Client: This site mixes aromatic and aliphatic side chains with charges and exposed backbone. How does a binder cover the greasy parts without stranding the polar ones? The target is the UPF0225 protein YchJ from Nitrosophilus labii, possibly just one domain of it, and the binder is a nanobody.

Target: MAPDALTLMKSRYCAYATGKVHYIIKTTHPDNSDYTEDTKRWKEDIALFCKNTDFLKLTVLQFIDGKEEAYVTFSAILSSGELKEKSRFLKKDGKWLYVDGEFN

Starting nanobody: EVQLQASGGGLVQAGGSLRLSCAASRSSNNIQMWGWYRQAPGKQRELVASIDLMGNTNYPDSVKGRFAISRDNAENTVYLQMNSLKPEDTAVYYCNTMTSGFRIFWGQGTQVTVSS

The two are predicted to dock like this:
């Protein structure tokens, strides 16, 4: 259980890099717009992507901490291209979970 | 969830061209990147083209200069133009999308066969 949203974000990046798909699903907030109770496709799609993608670099650009809501902006370099996202996290039952993100 | 439909595969002679299409079932404000991948029998699936929201593209050396990815935002469709095809390009081609948080949706594949 991550102590803050920054630690959660880093752990999810590592989980993607190592193909730990159950961890990704476990740490996703139900309010995520792509959340689904039937996780079979979700797990399969992530696992296949992780197997075929190199996760090359993670740079944290900003961390805005909070009591129940937090944000982490990052840049990630993958073999498929560079990504930048401002990720939003909420606390649910004492646990930080990933909710959604925006791209700019 | 995003549903993807890839099409446009077929049989073509070496040196020829094909254009693949991948239509998304709906527009999503969260789609950050589109990709084309291929998988030959007994091989790992590999990236052949990607394009992001800003239009930045990425290609491996094996297809650079021969393949071109493009988007049609009005139709929620991405394309792969494949020129100067070689027998080594024979594979099932798949498209995917990435939404926020590295969430991935894969489409069904389309077969491309390049005869010598």
């Amino acid at each position: 259980m991550a102590p803050d949203a920054l630690t959660l974000m880093k752990s999810r990046y590592c989980a993607y890099a190592t193909g730990k798909v159950h961890y990704i699903i476990k740490t996703t907030h139900p309010d995520n717009s792509d959340y689904t109770e039937d996780t079979k496709r979700w797990k399969e799609d992530i696992a296949l992507f992780c197997k075929n993608t190199d996760f090359l670099k993670l740079t944290v650009l900003q961390f805005i901490d909070g009591k129940e809501e937090a944000y982490v902006t990052f840049s990630a370099i993958l073999s498929s291209g560079e990504l930048k996202e401002k990720s939003r996290f909420l606390k649910k039952d004492g646990k930080w979970l990933y909710v959604d993100g925006e791209f700019n | 969830e995003v549903q993807l439909q890839a099409s446009g595969g077929g049989l073509v002679q070496a040196g020829g061209s094909l254009r693949l299409s991948c239509a998304a079932s709906r527009s999503s404000n969260n789609i950050q990147m589109w990709g084309w991948y291929r998988q030959a029998p007994g091989k790992q699936r590999e990236l052949v083209a990607s394009i992001d929201l800003m239009g930045n593209t990425n290609y491996p050396d094996s297809v650079k200069g021969r393949f071109a990815i493009s988007r049609d935002n009005a139709e929620n469709t991405v394309y792969l133009q494949m020129n100067s095809l070689k027998p080594e390009d024979t594979a099932v081609y798949y498209c995917n999308t990435m939404t926020s948080g590295f969430r991935i949706f894969w489409g069904q594949g389309t077969q491309v066969t390049v005869s010598s």

Consultant: Burying a polar group costs it its water, so it needs a partner in exchange. Every structure and every change in binding here is computed, not measured. Numbering runs sequentially along each chain, with no antibody scheme, and mutations are always in the binder.

Client: The first step is N29→S, N30→D and I104→K. Both CDR1 asparagines graze target F103, N30 also brushes target S33 and G101, and I104 in CDR3 rests on target F49. True or false: this variant is predicted to outperform the start.

Consultant: False, it falls far behind, with no reliable pose. A charge beside the F49 ring may be costly, but the mutations can't be separated.

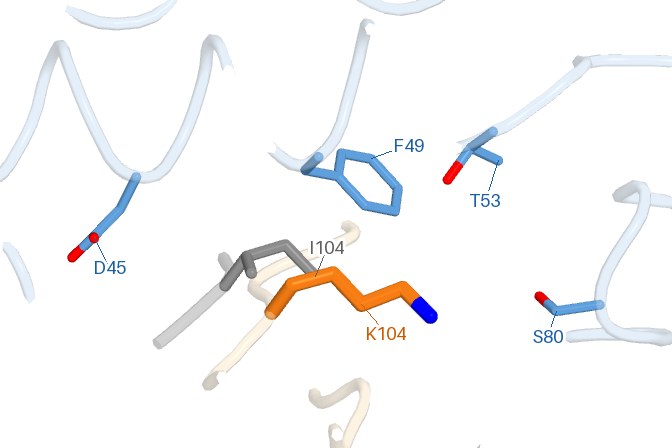
I104→K near target D45 and F49, with the old side chain gray, the new one orange and target residues blue. Only one of the repeated predictions is pictured each time, with dashes for its possible hydrogen bonds; some don't hold up in repeat predictions, and the text doesn't count them.

Client: Do S50→N, G101→Y and R103→N improve predicted affinity? S50 in CDR2 hydrogen-bonds to the target's S80 backbone. In CDR3, the G101 backbone bonds to target Y16, E85 and Y98, while R103 lies against target D34 and W42 and bonds to the D34 backbone.

Consultant: No, predicted affinity is much poorer, and no trustworthy pose emerges. Tyrosine may not fit where glycine brings the loop so close.

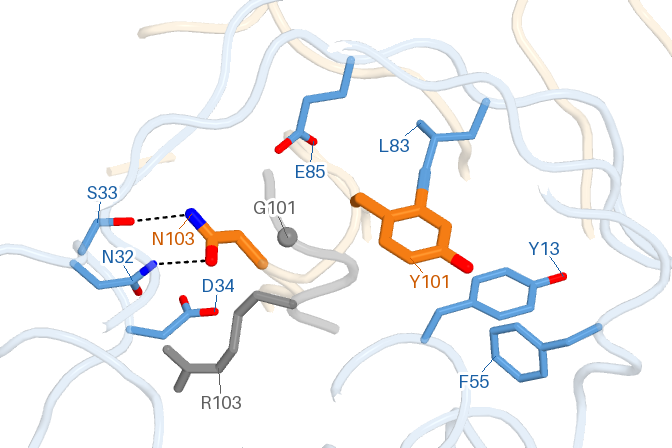
G101→Y and R103→N near target Y13, D34, L83 and E85.

Client: Label N58→D, G101→K and F102→A as gain, loss or neutral. N58 in CDR2 bonds to the target's S79 backbone, G101 makes those backbone bonds, and F102 nestles among target Y13, Y16, F74, A76, L78 and L83.

Consultant: A large predicted loss, in a different pose. D58 has no lasting contact, K101 meets target F103, and A102 meets target I46 and F49. A methyl group probably cannot anchor the loop as the ring does.

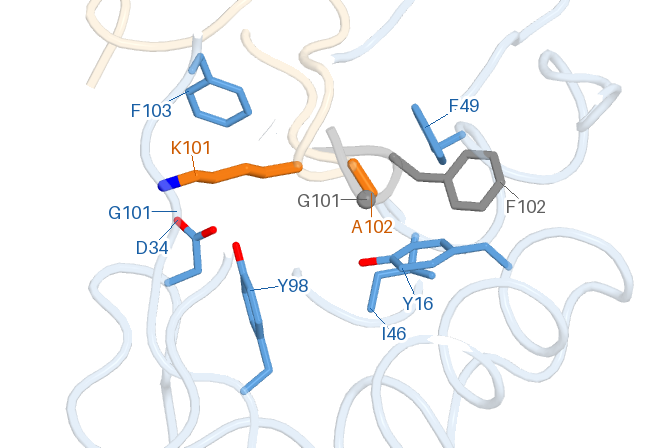
F102→A and G101→K near target I46, F49 and F103, with the old binder laid onto the new pose.

Client: With N29→F and I104→S, replacing the residues that touch target F103 and F49 respectively, is binding expected to be worse?

Consultant: No, better, and this becomes the working design. F29 has no steady contact, and S104 still meets F49. Binder Y37 and R45 gain packing on target N52, and S50 on target S80, while M33 leaves target L83. The binder may seat itself differently, but neither mutation's own contacts explain the gain.

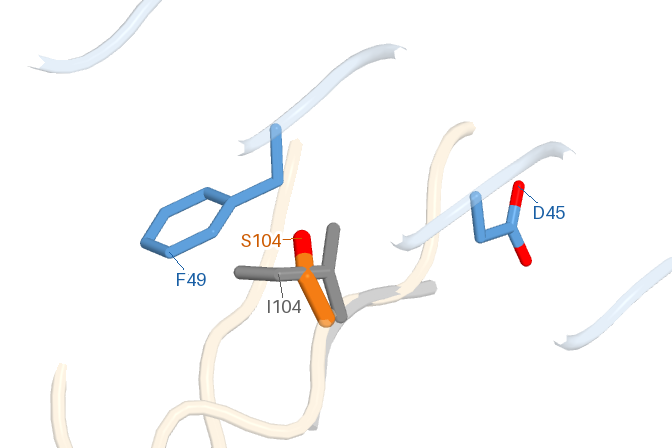
I104→S beside target D45 and F49.

Client: Do M33→N, G101→F and F102→V cost any predicted binding? M33 in CDR1 covers target S80 and G81, G101 bonds through its backbone, and F102 fills its hydrophobic pocket, now including target F55.

Consultant: Yes, the model shows a loss. F101 takes over part of the pocket, V102 moves to target T28, N32, W42 and Y98, and N33 only skims target E82 and L83. Binder S100 loses its bond to target Y98. Moving the ring one position earlier seems to rearrange the loop unfavorably.

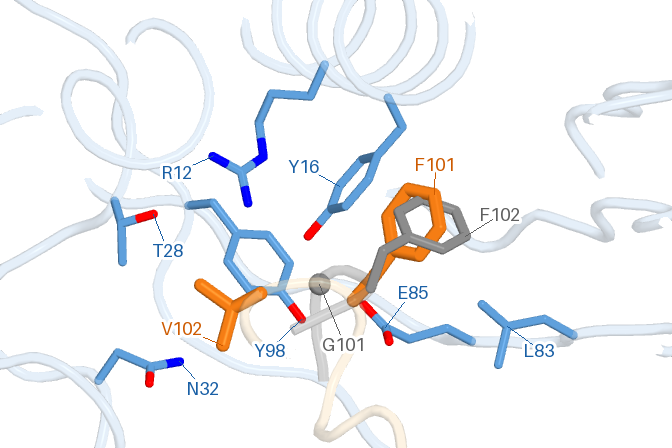
F102→V and G101→F near target Y16, T28, L83 and Y98, with the old binder laid onto the new pose.

Client: Take S50→L and L53→V in CDR2, where S50 bonds to target S80 and L53 leans on target F103. True or false: the variant is predicted to beat the working design.

Consultant: False, it trails badly. L50 touches S80 without the hydrogen bond, V53 loses steady contact, and binder M33 comes off target S80 and G81. The missing hydroxyl may matter, as may the shorter reach at 53.

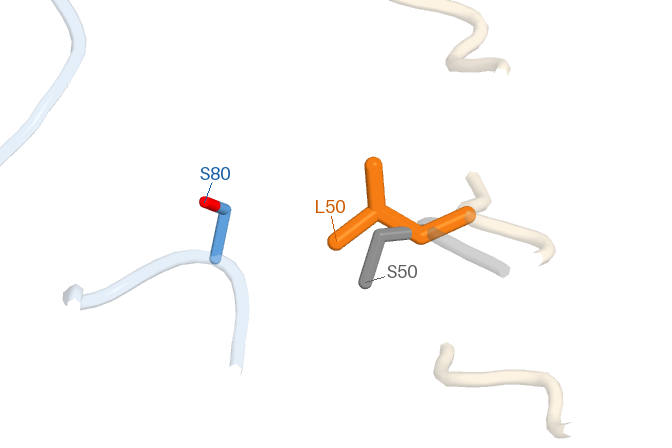
S50→L beside target S80.

Client: Do F29→S and T99→R raise predicted affinity? F29 has no stable partner, and T99 in CDR3 hydrogen-bonds to target D34.

Consultant: No, it comes out about equal, so neither is kept. S29 is also unengaged, while R99 forms a salt bridge with D34 and bonds to target S33. An exposed ion pair may barely repay the water it displaces.

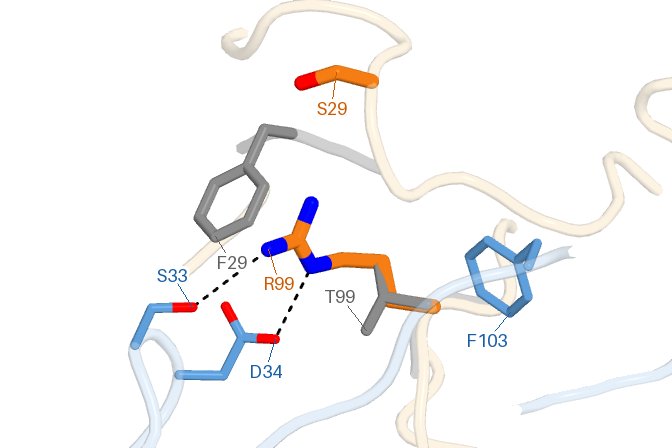
T99→R and F29→S near target S33, D34 and F103.

Client: How would you label F29→V, N30→K and R103→Y? F29 is free, N30 grazes target F103, and R103 lies along target D34 and W42.

Consultant: A predicted loss. V29 stays free, K30 bonds to the target's F103 backbone, and Y103 keeps both neighbors and bonds to the D34 backbone. Binder T99 lets go of D34, but the contacts offer no clear explanation.

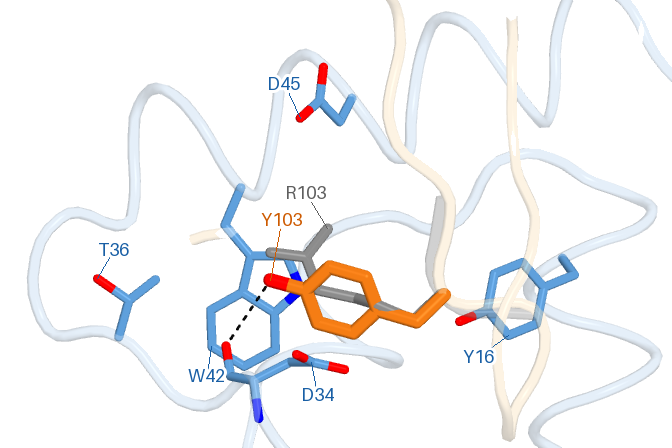
R103→Y near target Y16, D34 and W42.

Client: M33 covers target S80 and G81, and F105 in CDR3 rests on target D34. Is a variant with M33→P and F105→K expected to bind worse?

Consultant: Yes, far worse. K105 pairs with D34, but P33 shifts to target F103, binder Q32 leaves target L83, and binder E1 and V2 release target R41. Proline may distort CDR1 more than a salt bridge can make up for.

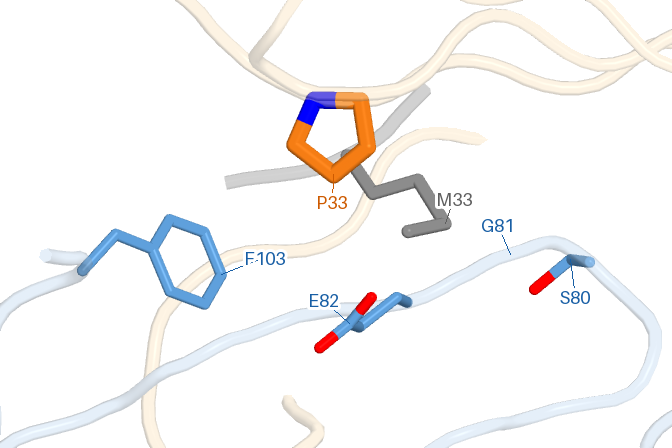
M33→P near target S80, G81 and F103.

Client: Is there a predicted cost to S100→T, G101→V and F102→T? S100 bonds to target Y98 and touches target G101 and F103, and the next two residues supply the backbone bonds and the pocket ring.

Consultant: Yes, a heavy one, and the pose shifts. T100 meets target E85, G101 and E102, V101 reaches target F49, F74 and L83, and T102 bonds to target Y98. Consecutive beta-branched residues probably resist this loop's shape, and none replaces the ring.

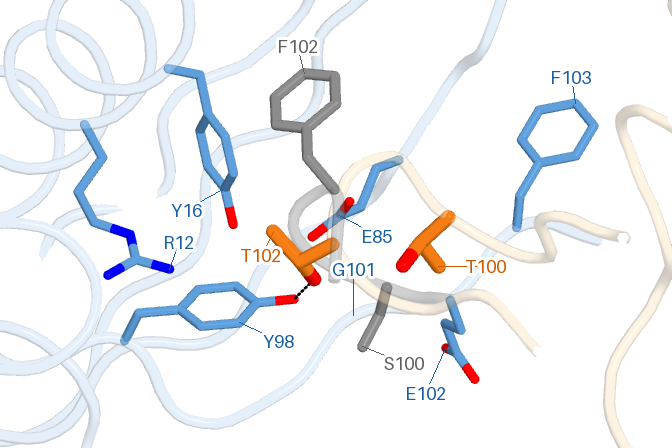
F102→T and S100→T near target Y16, E85 and Y98.

Client: Consider N30→F, N96→G and F102→L. N30 brushes target F103, N96 in CDR3 brushes target F49, and F102 occupies the pocket. True or false: this is predicted to outdo the working design.

Consultant: False, it does worse. F30 settles on target F103, and G96 has no lasting contact. L102 touches target Y16, F49 and L83 but misses Y13, F55, F74, A76 and L78, suggesting that the pocket needs reach and shape as well as grease.

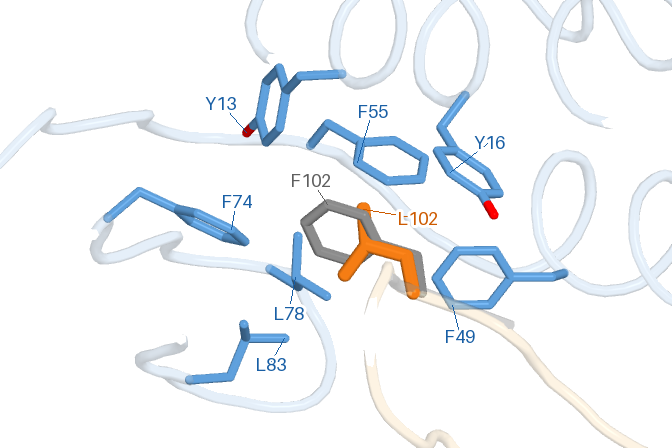
F102→L among target Y13, Y16, F49, F74 and L83.

Client: Do N30→I and R103→W give better modelled affinity? The old residues graze target F103 and lie against target D34 and W42, respectively.

Consultant: No, poorer. I30 packs against target F103, W103 adds target T28, and binder F29 reaches target D34. The added contacts don't explain a decline, though burying acidic D34 under nonpolar groups could contribute.

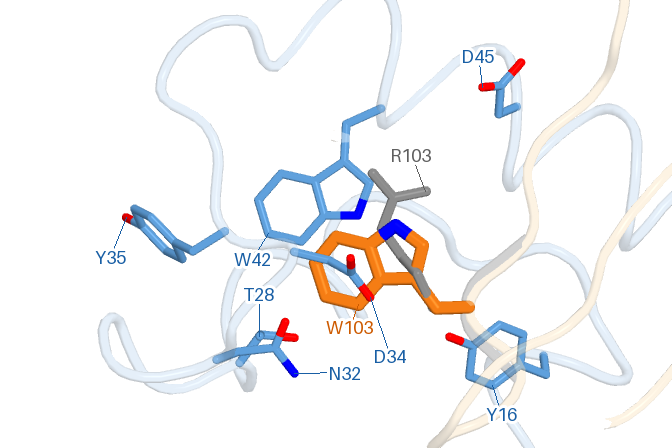
R103→W near target T28, D34 and W42.

Client: Gain, loss or neutral for F102→R and F105→W, replacing the pocket ring and the ring on target D34?

Consultant: A large predicted loss, with a shifted pose. R102 touches only target Y16 and F49, and W105 just skims target R41. The hydrophobic pocket likely offers arginine's charge little compensation.

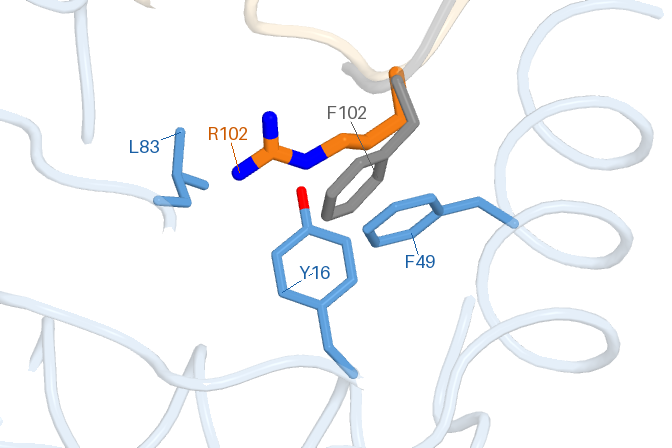
F102→R near target Y16, F49 and L83, with the old binder laid onto the new pose.

Client: Are G101→N and R103→T expected to bind worse? G101 bonds to target Y16, E85 and Y98, and R103 contacts target D34 and W42.

Consultant: Yes, worse. N101 keeps the Y16 and E85 bonds and adds bonds to target R12 and S87, while T103 loses W42. The new bonds may not repay burying an amide or giving up glycine's flexibility, though T103 could be responsible.

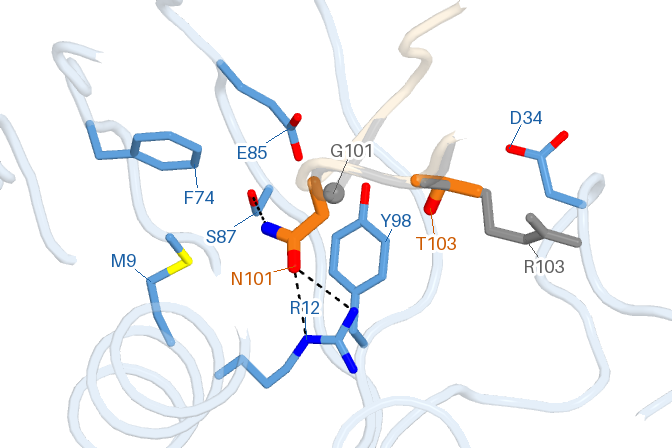
G101→N and R103→T near target R12, D34, E85 and S87.

Client: Do N58→T, M98→W and R103→K cost anything in the predictions? N58 now skims target S80 and G81, M98 in CDR3 packs against target F49, L78 and L83, and R103 still meets target D34 and W42.

Consultant: Yes, a great deal. T58 remains marginal, K103 keeps the same neighbors, and W98 retains F49 and L83 but not L78. Tryptophan may be too bulky here, although such modest contact changes hardly account for the drop.

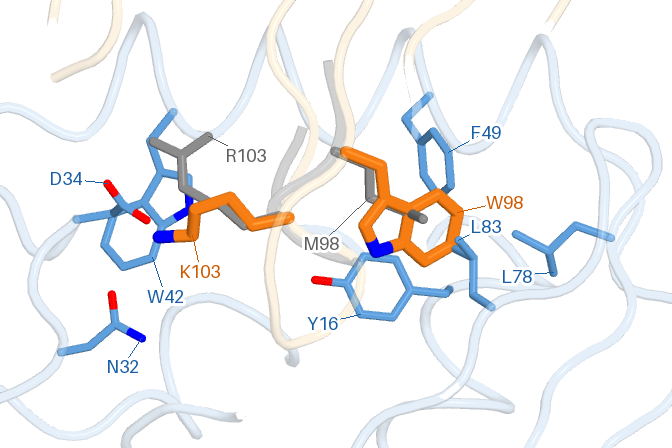
R103→K and M98→W near target D34, W42, F49 and L83.

Client: Q32 in CDR1 touches target L83 and F103, and L53 touches that same ring. True or false: Q32→L with L53→R is predicted to outperform the working design.

Consultant: False, they tie, and the working design stays. Both new residues keep the old partners. This patch seems to accept the carbon portion of either polar or nonpolar side chains.

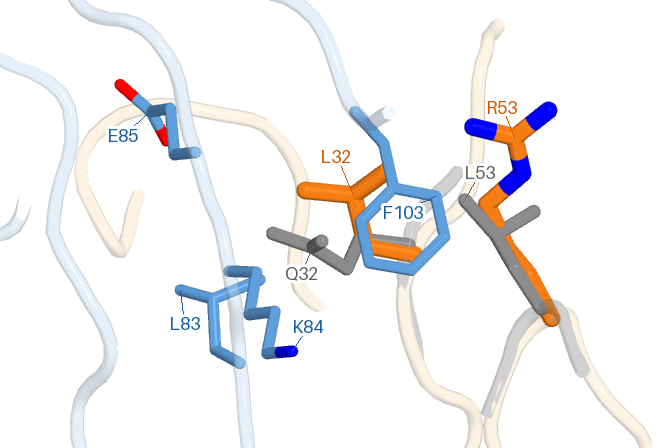
Q32→L and L53→R near target L83 and F103.

Client: Do M33→R and R103→F improve predicted affinity? M33 sits over target S80 and G81, and R103 against target D34 and W42.

Consultant: No, it is about level, so neither carries forward. R33 adds bonds to the target's S80 and E82 backbone. The new phenylalanine spreads to target I24, T28, N32, I46 and Y98, while binder S50 loses packing on S80. Gains and costs may cancel.

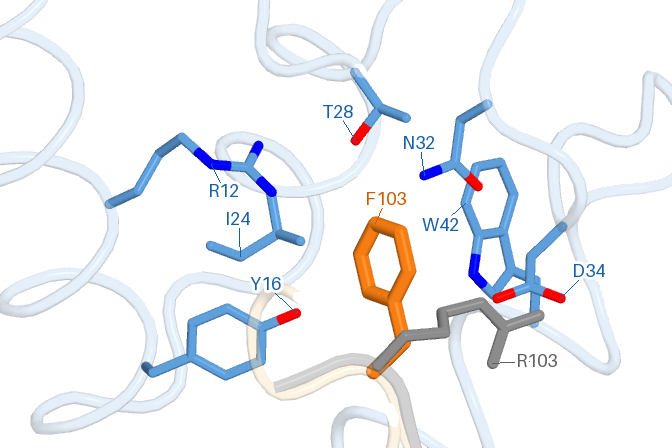
R103→F among target I24, T28, D34 and W42.

Client: What label goes on F102→P and R103→E, at the pocket and beside target D34 and W42?

Consultant: A large predicted loss, with no dependable pose. Proline removes the ring and constrains the backbone, and glutamate would face acidic D34. Either could be enough.

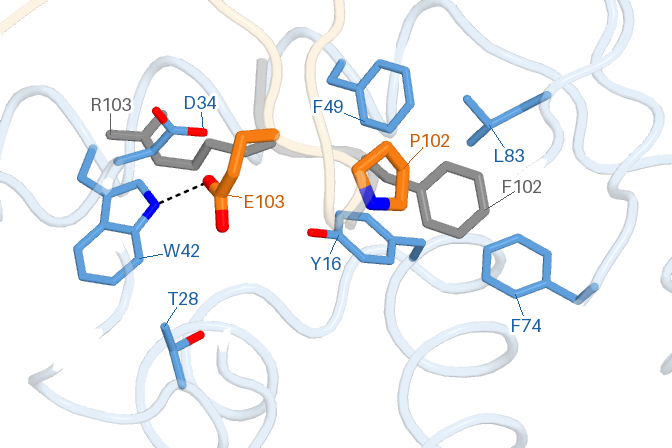
F102→P and R103→E near target Y16, D34, W42 and F74.

Client: Take M33→I, N58→R and M98→I. M33 covers target S80 and G81, N58 skims them, and M98 meets target F49, L78 and L83. Is binding expected to be worse?

Consultant: No, better, so all three enter the working design. I33 extends to target E82, R58 bonds to the target's L78 and S79 backbone, and I98 keeps only F49. Binder D52 gains a bond to the E82 backbone, F102 gains F49, and R103 forms a salt bridge with target D34 as T99 releases it. A closer grip on the target's S79–G81 loop plausibly helps, but no mutation can take sole credit.

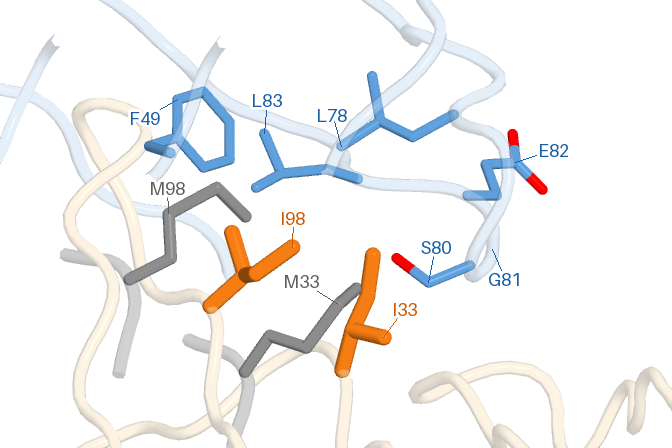
M33→I and M98→I near target F49, S80, G81 and E82.

Client: Which design is best overall?

Consultant: The one carrying N29→F, M33→I, N58→R, M98→I and I104→S. It is predicted to bind far better than the start, with a confidently modelled interface.

Final nanobody: EVQLQASGGGLVQAGGSLRLSCAASRSSFNIQIWGWYRQAPGKQRELVASIDLMGNTRYPDSVKGRFAISRDNAENTVYLQMNSLKPEDTAVYYCNTITSGFRSFWGQGTQVTVSS

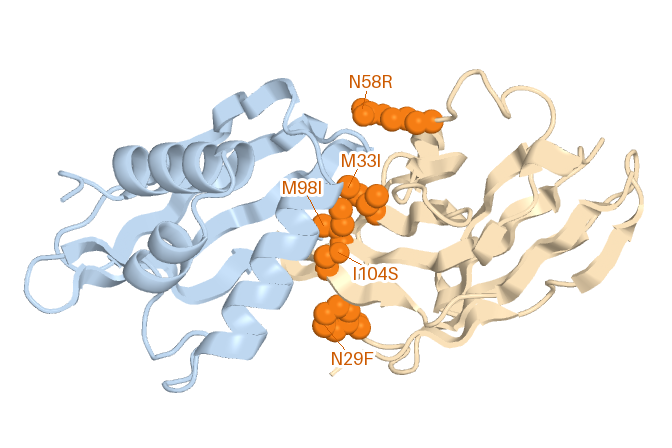
The final complex, with the target pale blue, the binder pale orange and side chains that differ from the start as orange spheres.

Client: So what does this target want from a binder?

Consultant: The predictions favor phenylalanine at binder 102, in the pocket lined by target Y13, Y16, F49, F55, F74, A76, L78 and L83, preceded by glycine at 101, whose backbone bonds to target E85. Every variant replacing either fares worse, though always alongside other mutations.

They also favor hydrogen-bond partners for the target's backbone from L78 to E82, supplied by binder S50, D52 and R58, with I33 packing alongside. Target F49 suits compact, uncharged neighbors such as binder I98 and S104. Binder R103 complements target D34, though a variant with phenylalanine there holds level, and positions 32 and 53 allow some variety.

The predictions argue against a charge or a smaller residue in the pocket, proline at 33 or 102, tryptophan at 98, a larger residue at 50 and an acid facing target D34. Extra contacts alone are no guide, since several variants add them without any predicted gain.